Target, a PepSY domain-containing protein from unclassified Chloroflexota (possibly a single domain of it): MNRDEAIACLHQYLDDLEAVGYTALTRRVGEDQAFEMRSEIGMVYQLEVSILWDGKPGGAIRIIGSIDDGGLSAFLPLTDSRLVEPC

Starting binder, a nanobody (VHH): EVQLVESGGGVVQPGGSLRLSCVASRITSSIGMMAWYRQTPGNQRDWLATILRGGFSAYADSVKGRFTVSRDNAKNTVYLQMNSLRPEDTALYYCRDEISLYWGQGTLVTVSS

In silico complex, binder last:
Amino acid sequence: MNRDEAIACLHQYLDDLEAVGYTALTRRVGEDQAFEMRSEIGMVYQLEVSILWDGKPGGAIRIIGSIDDGGLSAFLPLTDSRLVEPC
Amino acid sequence: EVQLVESGGGVVQPGGSLRLSCVASRITSSIGMMAWYRQTPGNQRDWLATILRGGFSAYADSVKGRFTVSRDNAKNTVYLQMNSLRPEDTALYYCRDEISLYWGQGTLVTVSS
């Protein structure tokens, strides 16, 4: 797996999703989505993203993502998260 | 507020191709995460494709391999290239700014023999 490209894809997705903002994200808590993401050079990655309460509902929201290329990396995917606090 | 204008819709025969454009204006920076949806009468809008700021893209299974989303950041424009069109692709096509949650007005695509 091209780790630098996979990390860039994961971070861009998480950054863009975080930018949606707390209020809009409260309506999306409970989403568990999987995407086949394609890079400009044609590499294909499997991205999984979950939006969860980080504790009690109405508190902080945690966005968790993981990415792999469908091969052996699917057993040890790259992961990251974002924490979105109430405004 | 962001303003999104779709264009490029029209009438095409099955197997044909169309390219839709979505131009964003009234923005303070370049566009971020953008998506394409479509809607048939009496139904909710269906997600088709998403493109990230860096050019990574994702597709719904129904259009994977036939539709390609792309962007030109210098023009704040997102495109949807639609190939191998089928009658069931007939719909009103919308772009959406997934950051601001604004929709465009839609552009009509009709695929008929």
């Amino acid at each position: 797996m091209n780790r630098d490209e996979a990390i860039a894809c994961l971070h861009q997705y998480l950054d863009d999703l975080e930018a949606v903002g707390y209020t809009a994200l409260t309506r999306r808590v409970g989403e568990d989505q999987a995407f086949e993401m394609r890079s400009e050079i044609g590499m294909v990655y499997q991205l999984e993203v979950s939006i969860l309460w980080d504790g009690k509902p109405g508190g902080a929201i945690r966005i968790i993502g993981s990415i792999d290329d469908g091969g052996l990396s699917a057993f040890l995917p790259l992961t990251d998260s974002r924490l979105v606090e109430p405004c | 507020e962001v303003q999104l204008v779709e264009s490029g819709g029209g009438v095409v025969q099955p197997g044909g191709s169309l390219r839709l454009s979505c131009v964003a204006s009234r923005i303070t920076s370049s566009i971020g995460m953008m998506a394409w949806y479509r809607q048939t009468p009496g139904n909710q809008r269906d997600w088709l494709a998403t493109i990230l700021r860096g050019g990574f893209s994702a597709y719904a299974d129904s259009v994977k391999g036939r539709f390609t989303v792309s962007r030109d950041n210098a023009k704040n424009t997102v495109y949807l290239q639609m190939n191998s069109l089928r009658p069931e692709d007939t719909a009103l096509y919308y772009c959406r700014d997934e950051i601001s949650l604004y929709w465009g007005q839609g552009t009509l695509v009709t695929v008929s023999s």

The site on the target combines a helical surface, including Cys9, Gln12, Tyr13, Asp16, Val20, Arg27 and Arg28, with a strand carrying Phe35 through Ser39. At the start, the binder's CDR1 and CDR3 loops lie against the helical part, while CDR2 spans helix and strand. Residues are numbered sequentially along each chain, not by an antibody scheme.

All structures and outcomes here are computed predictions, unconfirmed by experiment. Each trial alters the best design so far, called the incumbent, and is compared with it.

## Trial 1: position 56

What does F56M in CDR2 do to the starting design?

Result: It ranks worse, and the starting design stays. The binder's Phe56 lies across target Glu5, Ala8, Cys9, Gln12 and Ser39. With methionine there, no reliable binding pose emerges, which suggests that this design leans on the ring's broad contact.

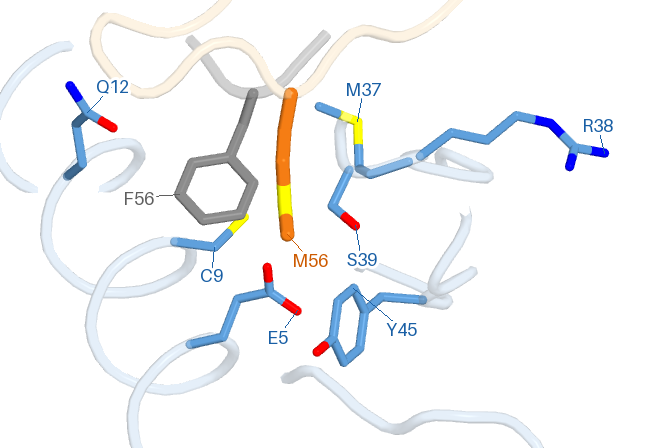
F56M near target Cys9, Gln12, Met37 and Ser39, with the old side chain gray, the new one orange and target residues blue. Only one of the repeated predictions is pictured each time, with dashes for its possible hydrogen bonds; a bond that most other predictions lack is treated as absent in the text.

## Trial 2: positions 33, 99 and 101

How does M33W/I99V/L101E, spanning CDR1 and CDR3, fare?

Result: It scores far above the starting design and becomes the incumbent. Trp33 keeps methionine's contacts with target Tyr13 and Asp16 and also reaches Leu17. Val99 sits against target Asp16 and Ala19, as isoleucine does. Leu101 has no lasting contact, whereas Glu101 forms a salt bridge with target Arg27. That charge pair is a plausible contributor, but the three changes share the credit.

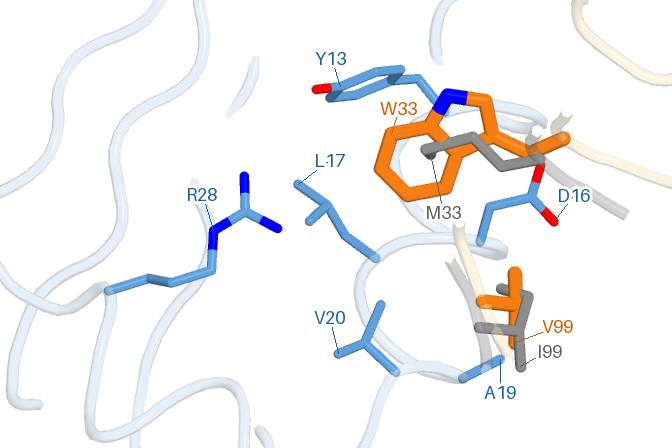
M33W and I99V near target Tyr13, Asp16, Leu17, Ala19 and Val20.

## Trial 3: position 98

What follows from the charge reversal E98K in CDR3?

Result: Predicted binding is much weaker, and the incumbent stands. Either side chain only grazes target Val20. Elsewhere, binder Leu52 gains contact with target Gln12, and binder Ala58 loses target Phe35. These shifts hardly explain so large a drop. A positive charge may be unwelcome in a loop that approaches the target's Arg27 and Arg28.

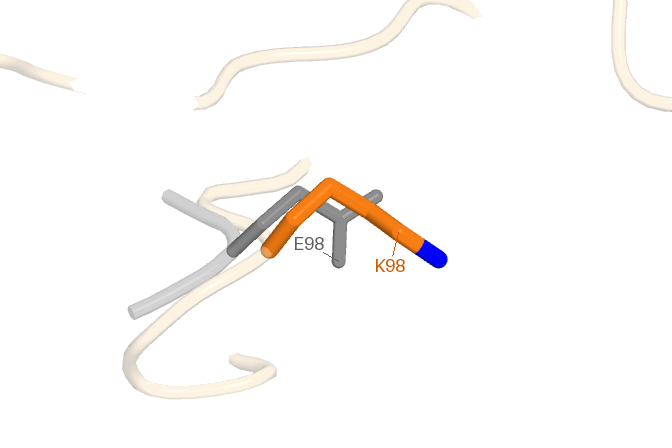
E98K, with no target residue close enough to be drawn.

## Trial 4: positions 56 and 58

How does F56H/A58K in CDR2 compare?

Result: It ranks far worse and is dropped. In the incumbent, Phe56 covers target Glu5, Cys9, Gln12 and Ser39, and Ala58 rests on target Phe35. The variant has no dependable pose. A more polar ring or a long, charged chain beside Phe35 could each disturb this packing.

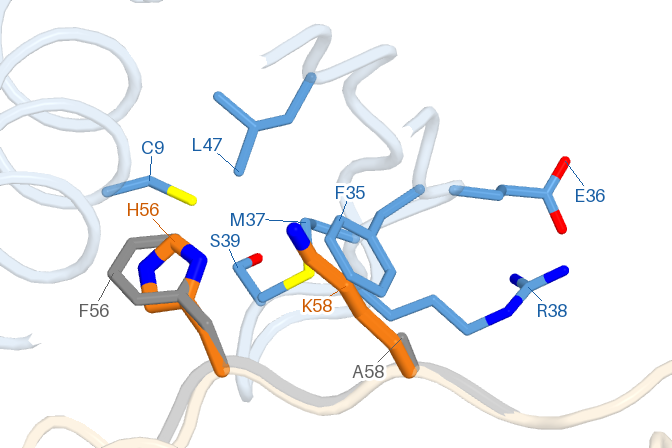
F56H/A58K laid onto the earlier design's pose, near target Cys9, Phe35, Met37 and Ser39.

## Trial 5: positions 52 and 54

What happens with L52I/G54T, also in CDR2?

Result: The pair scores far below the incumbent and is not kept. Leu52 nestles against target Tyr13 and Met37, and Gly54's backbone hydrogen-bonds to target Gln12. The variant cannot be placed with confidence. Both new residues branch close to the backbone, which may strain a loop shaped around leucine and flexible glycine.

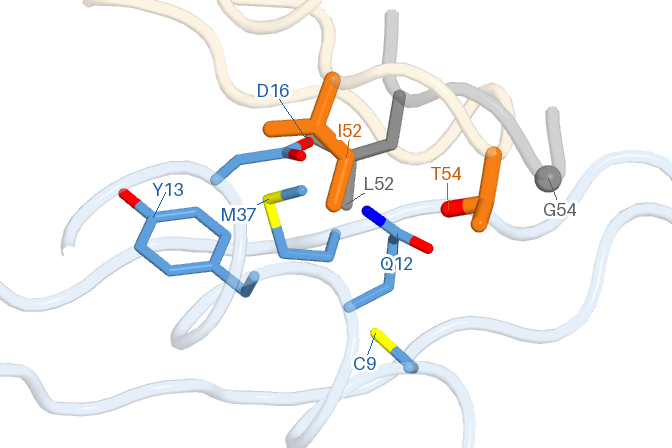
L52I/G54T near target Gln12, Tyr13, Asp16 and Met37.

## Trial 6: positions 53 and 58

Where does R53K/A58P land?

Result: It ranks far worse, leaving the incumbent in place. Arg53 only brushes target Gln12 and Asp16 here, while Ala58 meets target Phe35. No convincing pose is found for the variant. Lysine preserves the charge, so suspicion falls more on proline, which constrains the backbone beside the target strand, though the changes are not tested apart.

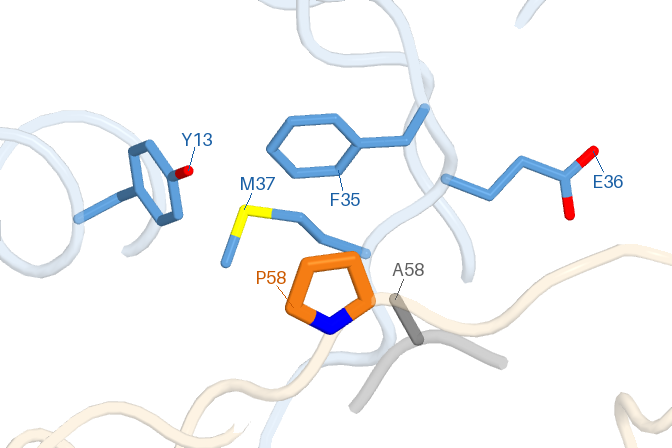
A58P near target Tyr13, Phe35, Glu36 and Met37.

## Trial 7: positions 31 and 33

What is the effect of I31L/W33M in CDR1?

Result: It ranks better and becomes the incumbent. Neither isoleucine nor leucine at binder position 31 touches the target consistently. The restored Met33 keeps target Tyr13 and Asp16, gives up Leu17 and adds a backbone hydrogen bond to Asp16. That bond or a subtle change in loop shape may help. Evidently tryptophan is not needed to hold the advance from trial 2.

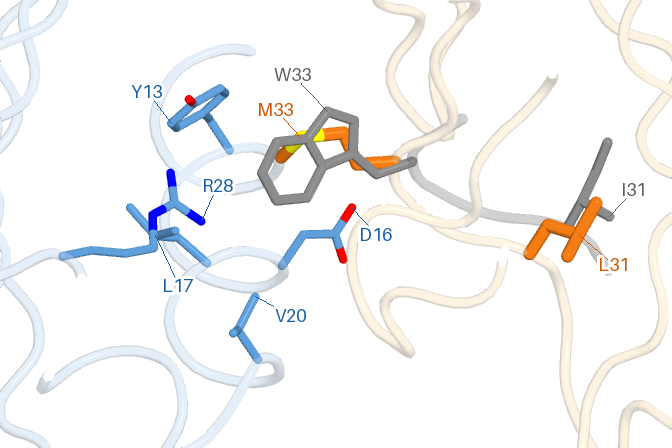
I31L/W33M near target Tyr13, Asp16, Leu17 and Val20.

## Trial 8: position 56

What does F56M do on the present incumbent?

Result: Predicted binding is stronger, and the change is carried forward. Met56 keeps target Cys9, Gln12 and Ser39, trading Glu5 and Ala8 for Met37. Binder Met33 now reaches target Leu17 and Val20, and binder Leu52 exchanges target Met37 for Asp16. The backbone hydrogen bonds from binder Met33 and Gly54 disappear.

The same change ranks worse in trial 1, and the backgrounds differ only by I31L/I99V/L101E. Perhaps those residues steady the complex enough for a flexible methionine to settle between helix and strand.

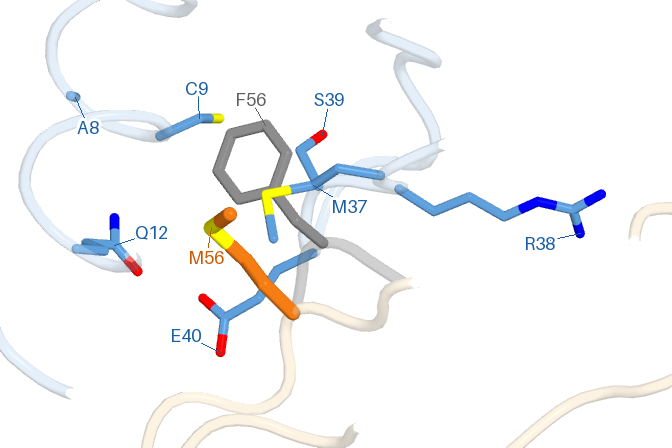
F56M near target Cys9, Gln12, Met37 and Ser39.

## Trial 9: positions 53, 56 and 57

How does R53M/M56L/S57P in CDR2 perform?

Result: It scores far below the incumbent and is discarded. Arg53 by now packs against target Asp16 and forms a salt bridge with it; Met53 retains only their backbone hydrogen bond. Leu56 loses target Cys9 and Met37 and picks up Glu40. Pro57 keeps a backbone bond to target Arg38 and adds packing there. Binder Met33 also leaves target Val20, and binder Glu98 loses a salt bridge to target Arg28. Losing charge pairs and nonpolar packing together probably accounts for the fall.

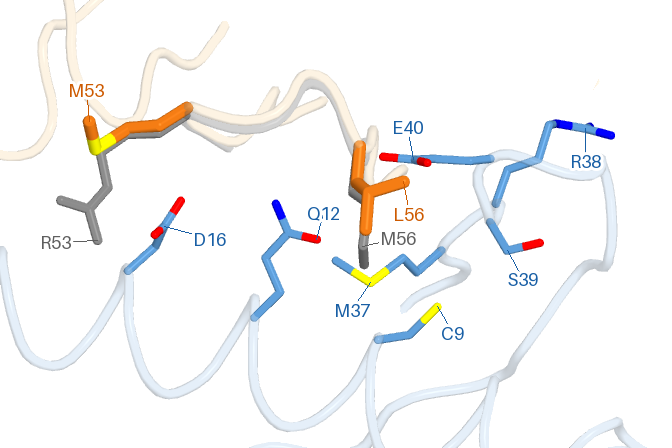
R53M and M56L near target Cys9, Gln12, Asp16, Met37 and Glu40.

## Trial 10: positions 57 and 58

What comes of S57N/A58L?

Result: The variant ranks far worse, so the incumbent remains. Ser57 pairs backbone to backbone with target Arg38, and Ala58 touches target Phe35. With the replacements, the pose becomes uncertain. Leucine is nonpolar like alanine, but its bulk may push the binder off the strand. Asparagine's share is unknown.

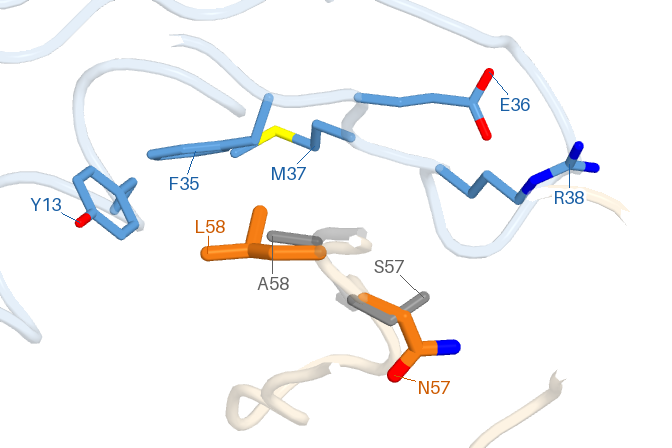
S57N/A58L near target Phe35, Glu36, Met37 and Arg38.

## Trial 11: positions 58 and 99

How does A58G/V99I, in CDR2 and CDR3, rank?

Result: It falls far below the incumbent and is set aside. Glycine removes the methyl group that Ala58 presents to target Phe35. Isoleucine enlarges Val99, which only skims target Ala19, Val20 and Ala24. The variant has no trustworthy pose, and this trial alone cannot say which change matters.

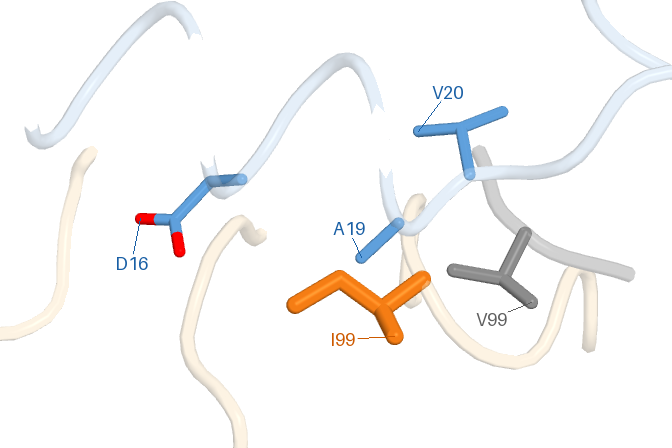
V99I near target Asp16, Ala19 and Val20.

## Trial 12: positions 52, 57 and 59

What does L52M/S57Q/Y59R do?

Result: Predicted binding is far weaker, and none of these changes is kept. Met52 preserves leucine's contacts with target Tyr13 and Asp16. Gln57 and Arg59 maintain the backbone bonds to target Arg38 and Glu36, and Gln57 adds packing on Arg38. Arg59 gains a salt bridge to Glu36, but puts a positive charge beside Arg38, where tyrosine had packed. Repulsion may offset the new bridge. Binder Met33 also loses target Val20, and binder Glu98 its bridge to target Arg28.

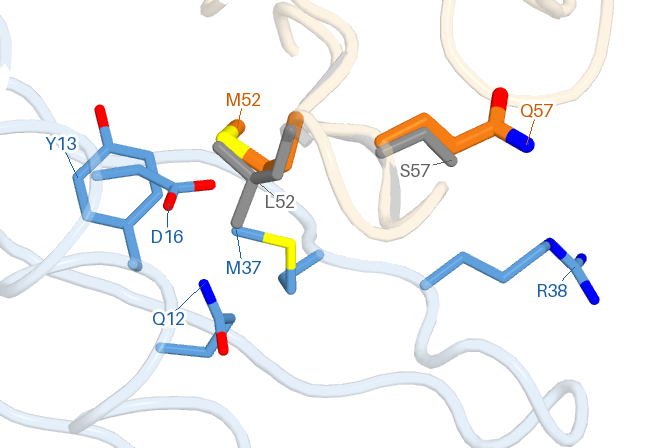
L52M and S57Q near target Tyr13, Asp16, Met37 and Arg38.

## Trial 13: positions 52 and 58

How does L52K/A58V fare?

Result: It ranks far worse, and the incumbent holds. Leu52's contacts with target Tyr13 and Asp16 and Ala58's with target Phe35 give way to an unresolved pose. Lysine could in principle pair with Asp16, but a charge may sit poorly against Tyr13, and branched valine may crowd Phe35.

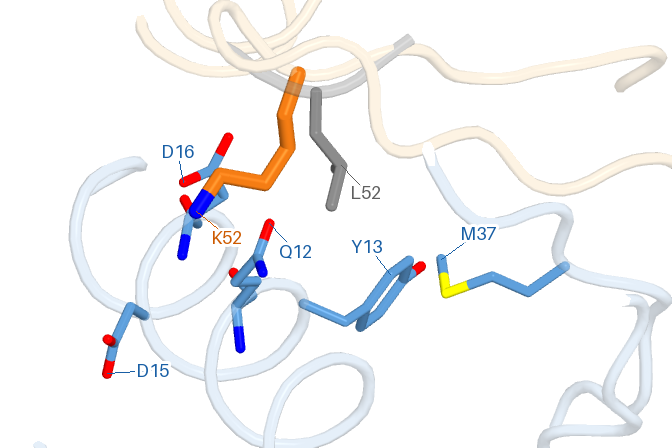
L52K laid onto the earlier design's pose, near target Gln12, Tyr13, Asp16 and Met37.

## Trial 14: position 58

What does A58G do on its own?

Result: It scores far below the incumbent and is dropped. Without Ala58's methyl group against target Phe35, no reliable pose emerges. Glycine also loosens the backbone, which may weaken the neighbouring strand pairing. This change alone is enough to produce a fall like that in trial 11.

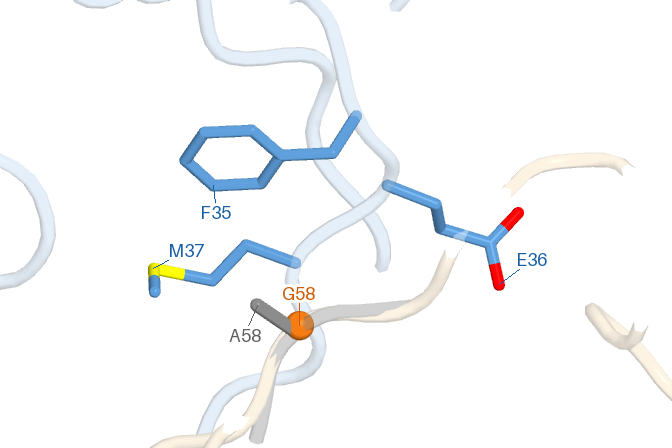
A58G laid onto the earlier design's pose, near target Phe35, Glu36 and Met37.

## Trial 15: positions 52 and 55

Where does L52T/G55H in CDR2 stand?

Result: It ranks worse and is not adopted. Thr52 keeps target Tyr13 and Asp16 and adds a hydrogen bond to Asp16. His55 packs against target Glu40, which glycine scarcely reaches, and binder Met56 gains target Tyr13. However, binder Met33 loses Tyr13, and binder Arg53 loses its packing and backbone bond with Asp16. The new contacts seem not to repay those displaced.

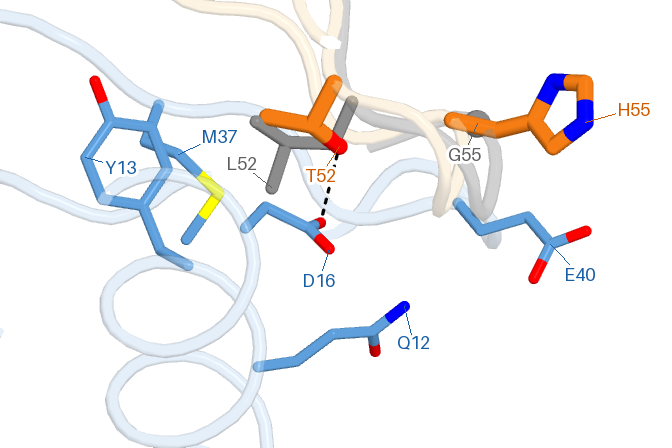
L52T/G55H near target Tyr13, Asp16 and Glu40.

## Trial 16: positions 33, 53 and 56

What is the outcome of M33I/R53I/M56Y?

Result: It scores far below the incumbent, which stays. The changes affect three well-connected binder residues: Met33 on target Tyr13, Asp16, Leu17 and Val20; Arg53 on target Asp16; and Met56 on target Cys9, Gln12, Met37 and Ser39. The variant cannot be confidently placed. Shorter reach at 33, lost charge at 53 and added bulk at 56 could all contribute.

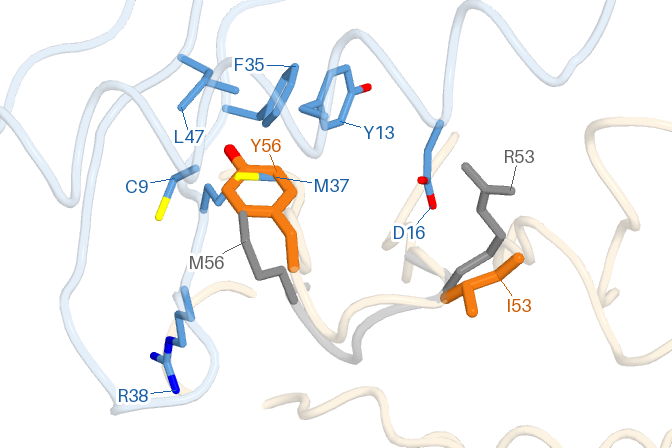
R53I and M56Y laid onto the earlier design's pose, near target Cys9, Tyr13, Asp16 and Met37.

## Trial 17: positions 56 and 99

What happens when M56F/V99I restores two starting residues?

Result: Predicted binding is much weaker, and the incumbent is retained. Phe56 gains target Glu5 but loses Gln12 and Met37, while Ile99 presses on target Asp16 and Ala19. Binder Leu52 shifts from target Asp16 to Met37, binder Gly54 regains its bond to target Gln12, and binder Met33 loses target Leu17 and Val20. This largely undoes the rearrangement of trial 8, and isoleucine may add to the cost.

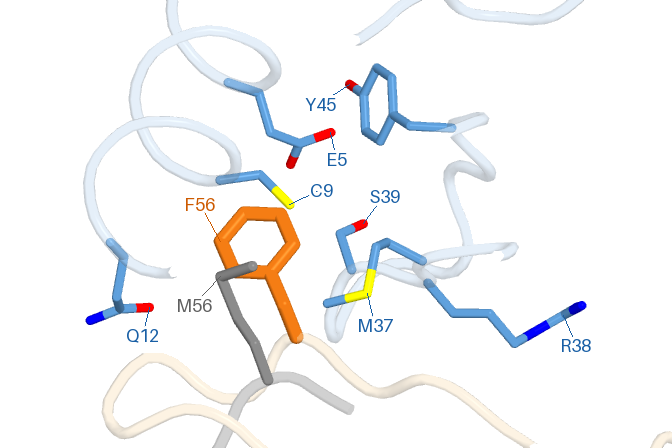
M56F near target Glu5, Cys9, Gln12, Met37 and Ser39.

## Trial 18: positions 57, 59 and 99

How does S57M/Y59N/V99F compare?

Result: It ranks far worse and is not carried forward. Met57 keeps the backbone bond to target Arg38. Asn59, however, loses tyrosine's backbone bond to target Glu36 and its packing on Arg38. Phe99 settles against target Val20, and binder Lys64 gains a salt bridge to Glu36. These additions apparently do not make up for the weakened strand pairing.

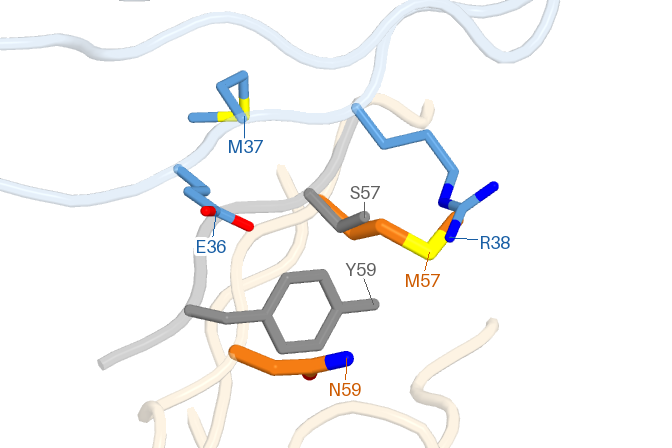
S57M and Y59N near target Glu36, Met37 and Arg38.

## The best design

The overall best is the incumbent from trial 8: EVQLVESGGGVVQPGGSLRLSCVASRITSSLGMMAWYRQTPGNQRDWLATILRGGMSAYADSVKGRFTVSRDNAKNTVYLQMNSLRPEDTALYYCRDEVSEYWGQGTLVTVSS

It differs from the start by I31L/F56M/I99V/L101E, ranks far better and has a confidently predicted interface.

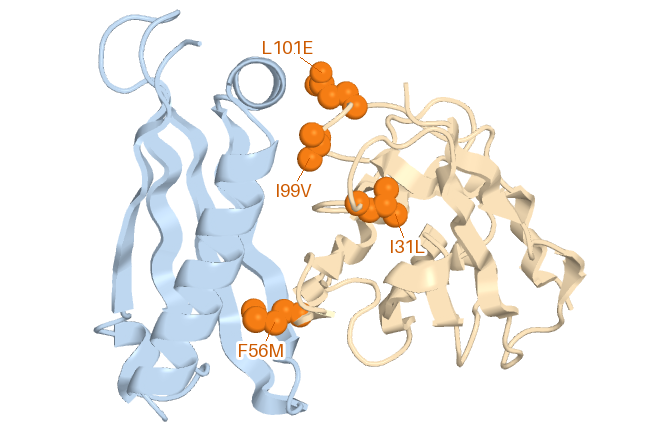
The final complex, with the target pale blue, the binder pale orange and the side chains that differ from the start as orange spheres.

## What this target wants

Along the target strand, the predictions favor backbone pairing from binder Ser57 to Arg38 and from binder Tyr59 to Glu36, with the tyrosine ring lying on Arg38. Between them, alanine at 58 meets target Phe35, as does the framework's Trp47. Glycine at 58 is costly by itself, and every variant with a larger residue there also ranks far worse, though always alongside another change.

On the helical surface, they favor flexible, nonpolar side chains: binder Met33 across Tyr13, Asp16, Leu17 and Val20, and binder Leu52 against Tyr13 and Asp16. Methionine at 56 bridges target Cys9 and Met37, but is preferred to phenylalanine only with Leu31, Val99 and Glu101 in place.

They also favor complementary charges, pairing binder Arg53 with target Asp16, and binder Glu98 and Glu101 with target Arg28 and Arg27. They argue against lysine at 98 and, less directly, against a positive charge at 59, side chains at glycines 54 and 55, and residues larger than valine at 99. New contacts that come at the expense of this arrangement are not expected to strengthen binding.